The target was N-acetylmuramoyl-L-alanine amidase from Bacillaceae, possibly a single domain of it.

Target sequence: MNYNTIIIEIHYSAASRGYKKGAFQLRGRKPEYVALQFWKQINKELSYRAELEKVIVEGDQDITQLVKELEIEEWNKSMNDNLPF

Starting antibody Fv, numbered sequentially along each chain: VH: DVQLQESGPSLVKPSQTLSLTCSVTGDSNPNRYWSWIRKFPGNRLEYMGYVLSPNLVIYNPSLKSRISITRDTSKNQYYLDLNSVTTEDTATYYCANHYLIYWGQGTLVTVSA VL: DIVLTQSPATLSVTPGNSVSLSCRASQSVDFRLHWYQQKSHESPRLLIKAASTRMSGIPSRFSGSGSGTDFTLSINSVETEDFGMYFCQQSFTDIDTFGGGTKLEIK

Folding the sequences together gives this model.
């Protein structure tokens, strides 16, 4: 069993529904943090805003809410430090 | 209302395996990480590891080859096995959810000849 | 491993006075630092998550601040039920670590 590698599947909506799947090394990070970084990379590759729909790890564990909570926490901390509004 | 309850022996002999069960009630989301934590005499807390799926289990390197954390989602139960215990493994053992919001009551396990 | 150093080890305070508890991380944990209270014969109770977010049901006299390596838990006007152990915990890495604790006791 390889505890350092995790399979992450991200479903999102943009102009149409999209989906990406990858294998990642945890490298001392929590699964939801790695998934958030993967989501950020997907967003960089898109030319328009996308909505996170679902995050599945290891084929059957839905961690969507964990990832969304992390995204909100990072947004709130960034907004408080660097808020343009 | 999520509630967690640890169960298992309170006394284990050196070199044996310490085995504990965490029973979870009131949780409607089966896709949660579940963690084991222990508190030594002297108030030092140690995070032991967590389980999310059969293929996603993370262990504290200090416990590496001695620890096993498993689950049975049909029973909503989570298990800790710690092999080859010594008196230094005497501690109060807790199970908790991933963010350590919900904790069990804790169970004192003494390792003594 | 990220080492969390709490100071002081013991705080003696008269109820009604205010205190600050320190937690310093050996390397940055960003904002992933959390504060717990543990009274005798009880399980830890999460007070503050993510450096400054007070949990539901926690009195407003508790507040948290800091980021990176230096964090503070403040208790304004300590009440008798506040005496006990206080721990910080980081969740930045896959294996959490805890501080050694600060004992808050009556003076």
């Amino acid at each position: 069993m390889n505890y350092n590698t995790i399979i992450i599947e991200i479903h999102y909506s943009a102009a149409s529904r999209g989906y990406k799947k990858g294998a990642f090394q945890l490298r001392g990070r929590k699964p939801e943090y790695v998934a958030l970084q993967f989501w950020k990379q997907i967003n960089k590759e898109l030319s328009y805003r996308a909505e996170l729909e679902k995050v599945i790890v290891e084929g059957d564990q839905d961690i969507t809410q964990l990832v969304k909570e992390l995204e909100i926490e990072e947004w709130n901390k960034s907004m408080n430090d660097n808020l343009p509004f | 209302d999520v509630q967690l309850q640890e169960s298992g022996p309170s006394l284990v002999k050196p070199s044996q395996t310490l085995s504990l069960t965490c029973s979870v009630t009131g949780d409607s989301n089966p896709n949660r990480y579940w963690s084991w934590i222990r508190k030594f005499p002297g108030n030092r807390l140690e995070y032991m590891g967590y389980v999310l799926s059969p293929n996603l289990v993370i262990y504290n390197p200090s416990l590496k080859s001695r620890i096993s954390i498993t689950r049975d989602t049909s029973k909503n139960q989570y298990y800790l096995d710690l092999n080859s215990v010594t008196t230094e493994d005497t501690a109060t053992y807790y199970c908790a959810n991933h963010y350590l919001i919900y904790w069990g009551q804790g169970t004192l396990v003494t390792v003594s000849a | 491993d990220i080492v969390l150093t709490q100071s002081p080890a013991t705080l003696s305070v008269t109820p009604g006075n205010s205190v600050s508890l320190s937690c310093r991380a050996s390397q940055s944990v960003d904002f992933r630092l959390h504060w717990y209270q543990q009274k005798s014969h009880e399980s830890p109770r999460l007070l503050i998550k993510a450096a400054s977010t007070r949990m539901s049901g926690i009195p407003s006299r508790f507040s948290g601040s800091g980021s990176g390596t230096d964090f503070t838990l403040s208790i304004n006007s300590v009440e008798t039920e506040d005496f006990g152990m206080y721990f910080c915990q980081q969740s930045f890495t896959d294996i959490d670590t805890f501080g050694g604790g600060t004992k808050l006791e009556i003076k």

All structures, and all judgments of whether a replacement strengthened, weakened or preserved binding, were computed rather than measured.

## Variant 1

With VH L52Y, L56H and H98Y, the predicted interaction lost much strength against the starting design, the first incumbent. The leucines had rested against target V57, Q61, I6 and E58, and the histidine had hydrogen-bonded to target E32. The variant could not be placed reliably, so crowding by the new rings was only a possibility.

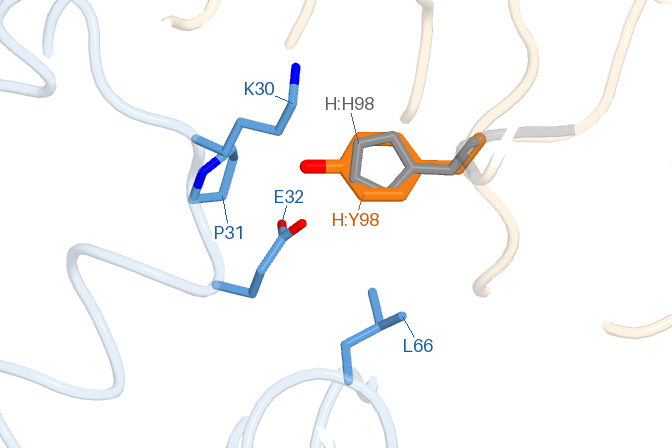
VH H98Y overlaid on the incumbent's pose near target E32 and L66, with the old side chain gray, the new orange and target residues blue. Each close-up shows one of several predicted models, with close polar atoms joined by dashes; the text goes by what most predictions agree on, which may be fewer bonds.

## Variant 2

VH L52A and L56T and VL D96E modified the binder, and its predicted affinity fell sharply. No trustworthy complex emerged. Shrinking the leucines may have removed nonpolar packing, while the longer glutamate may have disturbed the salt bridge from VL D96 to target K30.

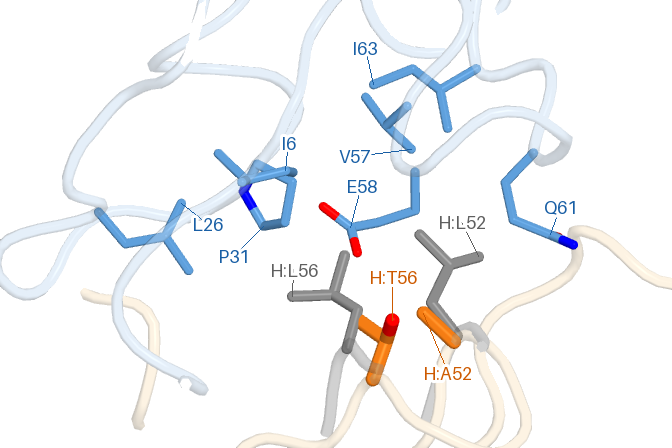
VH L52A and L56T overlaid on the incumbent's pose near target I6, V57, E58 and Q61.

## Variant 3

Binding was modelled for VH S53R, V57A and H98M, and the result was a large loss. Of the original residues, only VH H98 had engaged the target substantially, at K30, E32 and L66. Methionine could not donate its hydrogen bond, but without a dependable structure the cause stayed open.

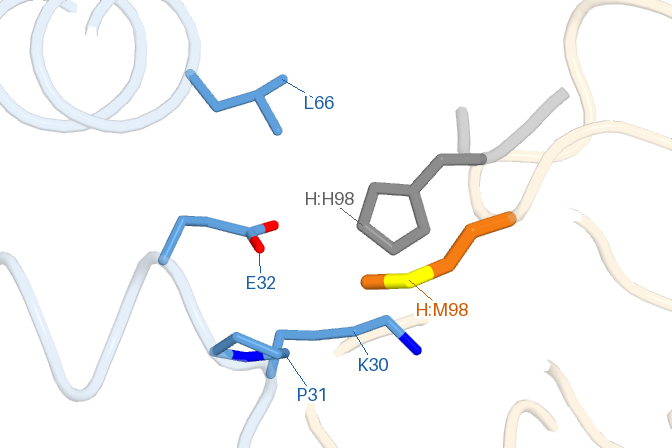
VH H98M with target K30, E32 and L66.

## Variant 4

The variant carrying VH V57A, VH H98Y and VL R32F made a weaker predicted interaction than the incumbent. The tyrosine kept the hydrogen bond to target E32, and the alanine grazed target N4. The phenylalanine traded salt bridges with target E73 and E74 for contact with L70. Meanwhile VH Y33 lost its hold on target P31 and E32, so the cost may have arisen partly outside the replaced positions.

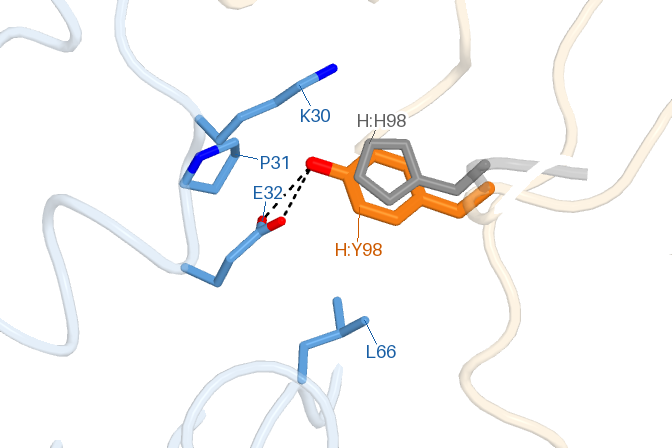
VH H98Y with target P31, E32 and L66.

## Variant 5

After VH I58M and VL D94E, predicted affinity fell. The isoleucine had only brushed target L26, whereas the aspartate had lain along the target's G28–K30 loop, hydrogen-bonding through its backbone. Glutamate preserved the charge, and the variant's placement was too uncertain to explain the loss.

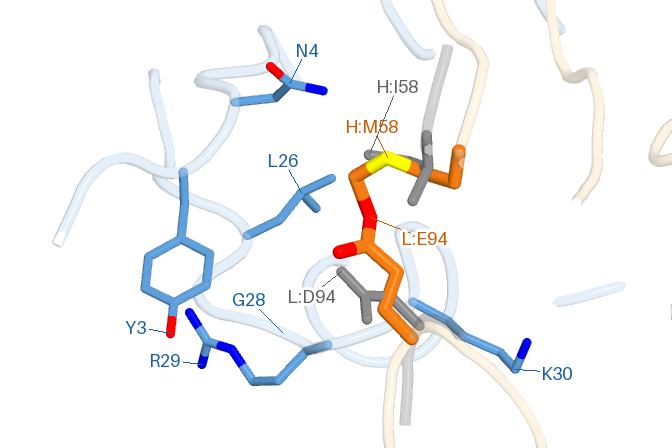
VL D94E and VH I58M with target L26, G28, R29 and K30.

## Variant 6

For VH H98F with VL R32V, computed binding showed a loss. Neither new side chain could reproduce the earlier polar links, from histidine to target E32 and from arginine to target E73 and E74. Those acids may have gone without compensation, though no reliable complex was available to check.

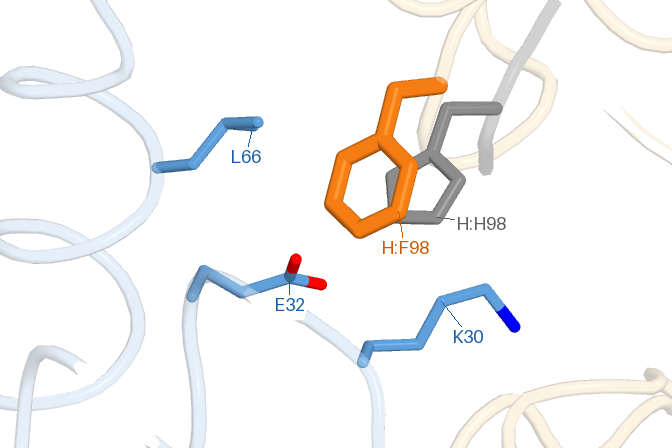
VH H98F with target K30, E32 and L66.

## Variant 7

With VH L52N and Y59M plus VL F31M and D94L, the predicted interaction weakened greatly. The variant put a polar amide where leucine had met target V57 and Q61, and removed the ring lying along target E73, E74 and K77. Either might have hurt, as might the change beside target G28, but the binding geometry was unresolved.

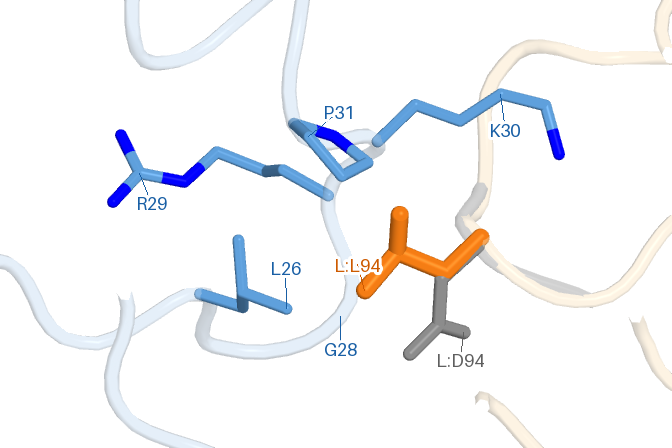
VL D94L overlaid on the incumbent's pose near target G28, R29 and K30.

## Variant 8

The binder received VH N31H and L52H, and its expected affinity dropped steeply. Both original residues had leaned on target Q61. Imidazole rings may have fitted poorly there, although no convincing arrangement was found.

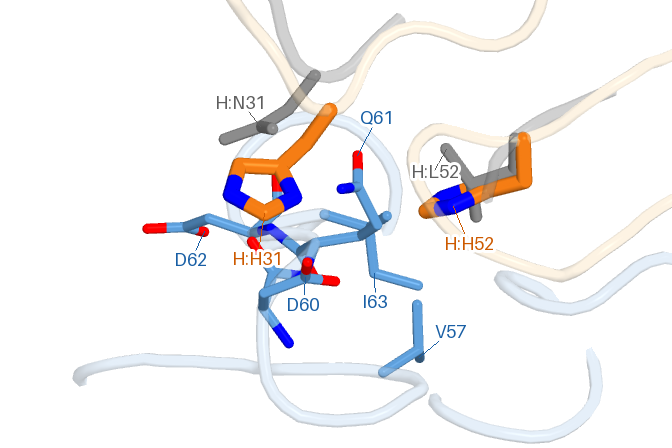
VH N31H and L52H overlaid on the incumbent's pose near target V57 and Q61.

## Variant 9

Binding was computed for VH Y33F and S53D, and the result was a large loss. Phenylalanine lacked the hydroxyl available for the tyrosine's hydrogen bond to target E32. Aspartate brought negative charge to a position bordering target E58, suggesting repulsion. The uncertain structure could not separate these explanations.

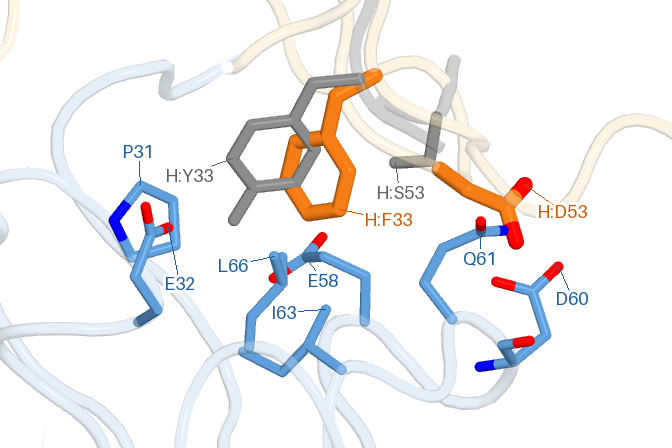
VH Y33F and S53D overlaid on the incumbent's pose near target E32, E58 and Q61.

## Variant 10

With VH Y33F and VL D30E, the predicted interaction gained strength, and this variant became the incumbent. VH F33 gave up target P31 and E32 and settled against I63 and L66, nonpolar partners suited to its ring. VH S53 gained a hydrogen bond to target E58. VL position 30 made no lasting contact before or after. This cast suspicion on VH S53D in variant 9, although Y33F was not tested alone.

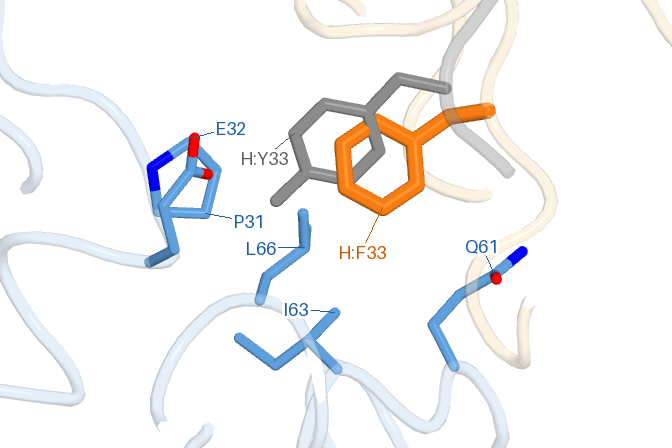
VH Y33F with target P31, E32, I63 and L66.

## Variant 11

VH R32K and L52I and VL R32F and D94G were introduced, and predicted affinity rose, so all were carried forward. VH K32 hydrogen-bonded through its backbone to target Q61, and neighbouring VH P30 and N31 bonded to the backbone of target D62. VH I52 retained contact with target P31.

VL F32 kept the arginine's contact with target Y33 and added L70, a good match for an aromatic ring. VL G94 preserved the backbone bond to target G28 without needing a side chain. The gain belonged to the set as a whole.

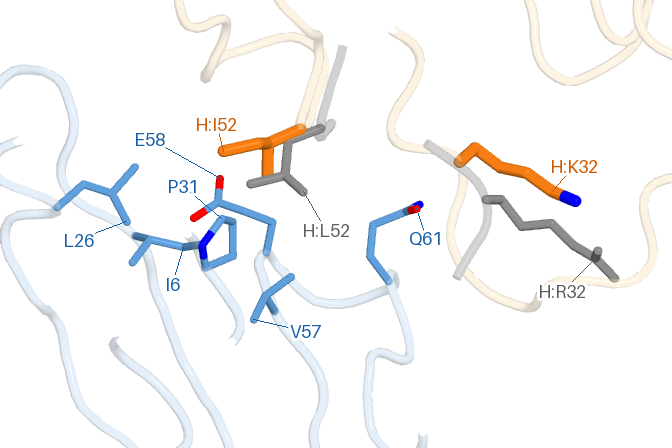
VH L52I and R32K with target I6, P31 and Q61.

## Variant 12

With VH L56R and VL G94H, the predicted interaction fell far below the incumbent's. The arginine reached the backbone of target N2 and T5, and the histidine added contact with target G28. However, VH P30 and N31 lost their bonds to target D62. The new contacts apparently did not repay what was lost.

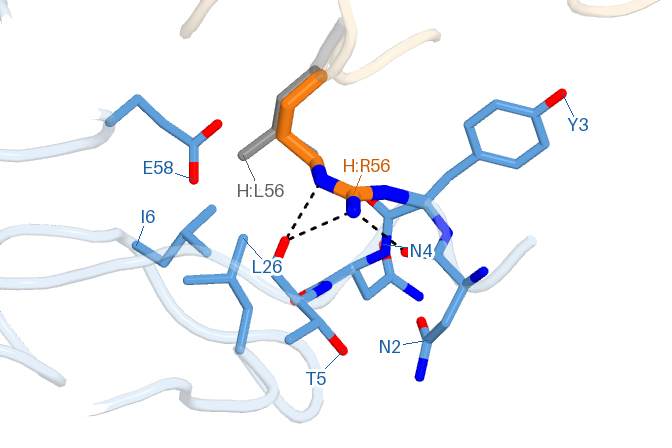
VH L56R with target N2, Y3, T5 and I6.

## Variant 13

VH F33Y and VL F32R restored the starting residues at these positions, and predicted affinity fell. The arginine regained salt bridges to target E73 and E74 but left L70, while the tyrosine exchanged target V57 for L66. The bonds to target D62 vanished again, suggesting that salt bridges were worth less here than the arrangement they replaced.

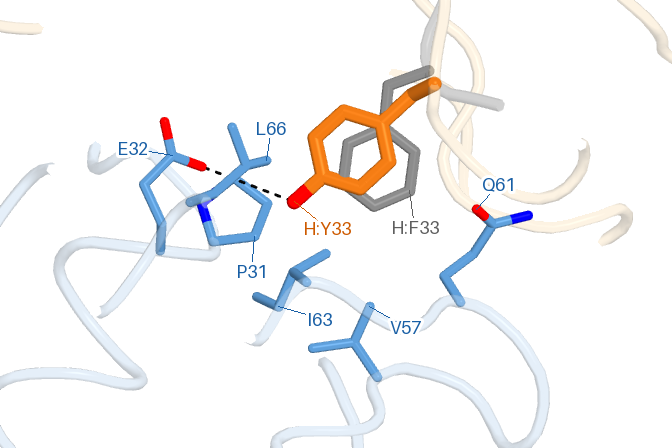
VH F33Y with target V57, Q61, I63 and L66.

## Variant 14

Binding was modelled for VH V57P, H98Y and Y99T, and the result was a gain, giving a new incumbent. VH Y98 hydrogen-bonded to target E32 and lay against E32 and L66, taking over the role of VH Y99. The threonine scarcely reached target L66, and the proline made no persistent contact. H98Y had also appeared in losing variants 1 and 4, so its value probably depended on context, perhaps on having a smaller neighbour.

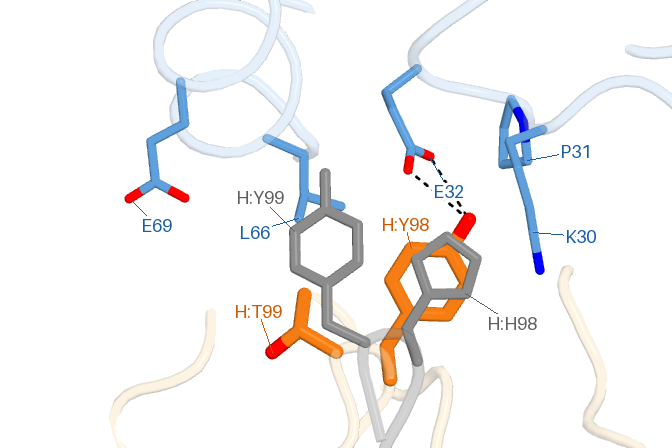
VH H98Y and Y99T with target E32 and L66.

## Variant 15

With VH N31S and F33D plus VL S52G and S91R, the predicted interaction lost much of its strength. VH S31 dropped the bond to target D62, and neither VH replacement retained contact with target I63. The aspartate did bond to target Q61, and the arginine met target K30, but uncovering the hydrophobic I63 plausibly cost more.

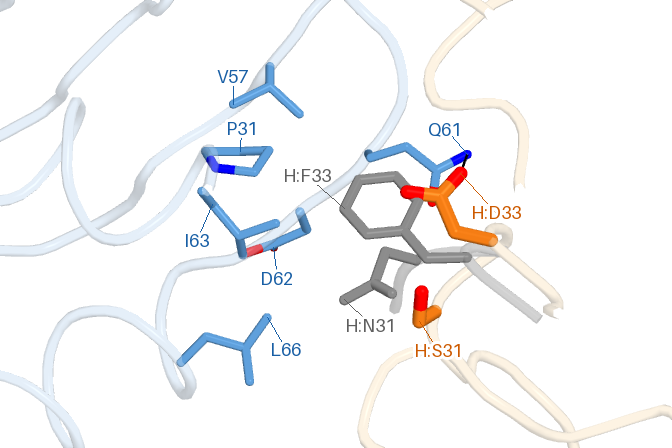
VH F33D and N31S with target Q61, D62 and I63.

## Variant 16

VH N31D and Y98P and VL F31Y and F32H altered the binder, and its predicted affinity plunged. No reliable placement was obtained. Proline could not supply the tyrosine's bond to target E32, aspartate would have sat near acidic target D62, and both VL rings facing target L70 became more polar. Any of these might have contributed.

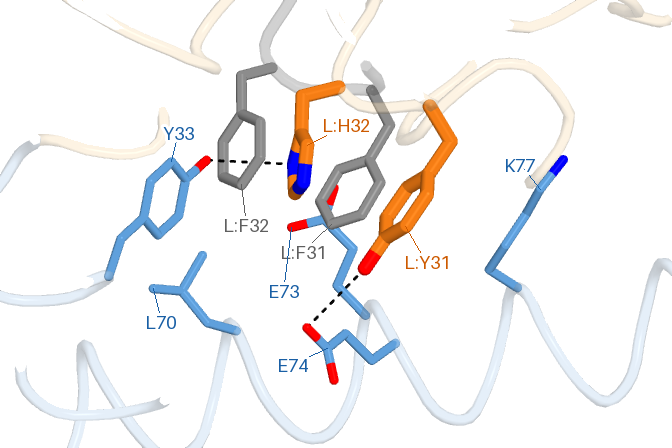
VL F31Y and F32H with target Y33, L70, E73 and K77.

## Variant 17

For VH L56A with VL G94Y, computed binding was roughly level with the incumbent, which was retained. Alanine surrendered most of the leucine's contact with target N4, I6, L26 and E58. Tyrosine kept the backbone bond to target G28 and added packing there and at N2, while VL F92 engaged target R29. Losses and gains may have cancelled.

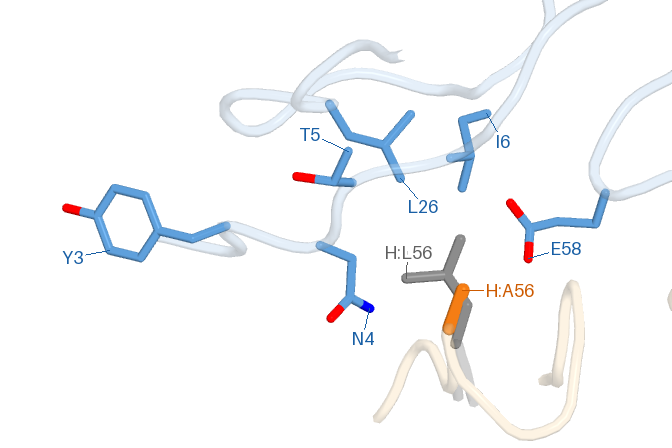
VH L56A with target N4, I6, L26 and E58.

## Variant 18

With VH N31R, Y50F and Y98L plus VL D96G, the predicted interaction was far weaker. The binder sat differently, with VH F50 and L98 against target W75. The replaced residues' links to target D62, E32 and K30 were gone, suggesting that these polar contacts had helped set its orientation.

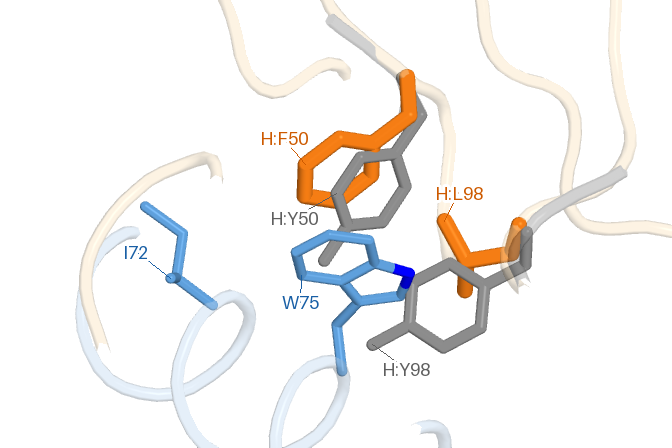
VH Y98L and Y50F near target I72 and W75, with the old binder overlaid on the new pose.

## The final design

Variant 14 was the best overall, with predicted binding far better than the start. It carried VH R32K, Y33F, L52I, V57P, H98Y and Y99T, and VL D30E, R32F and D94G.

Final sequence: VH: DVQLQESGPSLVKPSQTLSLTCSVTGDSNPNKFWSWIRKFPGNRLEYMGYVISPNLPIYNPSLKSRISITRDTSKNQYYLDLNSVTTEDTATYYCANYTLIYWGQGTLVTVSA VL: DIVLTQSPATLSVTPGNSVSLSCRASQSVEFFLHWYQQKSHESPRLLIKAASTRMSGIPSRFSGSGSGTDFTLSINSVETEDFGMYFCQQSFTGIDTFGGGTKLEIK

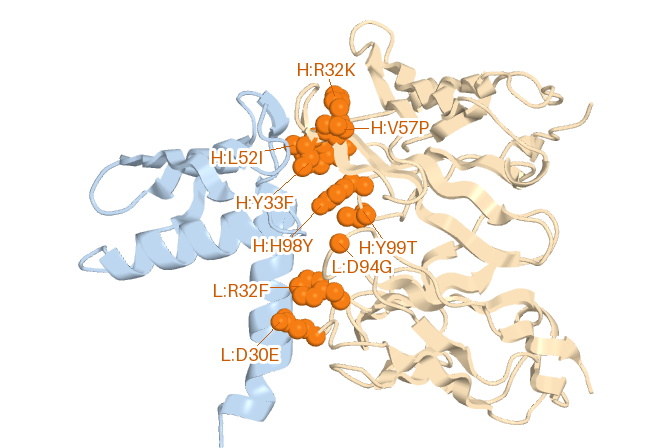
The whole final complex, with the target pale blue, the binder pale orange and side chains differing from the start as orange spheres.

The predictions favored hydrophobic contact in several places: phenylalanine at VH 33 against target I63, aliphatic residues at VH 52 and 56 around target I6, and phenylalanines at VL 31 and 32 on the target helix bearing L70. They also favored well-placed polar groups: VH N31 for the backbone of target D62, VH S53 for target E58, VH Y98 (beside a small T99) for target E32, and VL D96 for target K30. VL 94 held target G28 through its backbone and accommodated glycine or, alongside VH L56A, tyrosine.

The predictions disfavored variants with aspartate at VH 33 or 53, polar, aromatic or very small residues at VH 52, or any tested replacement of VH N31 or VL D96. Because replacements always came in groups, these preferences remained inferences. Extra salt bridges or hydrogen bonds did not improve predicted binding when the grip around target D62 and I63 was loosened.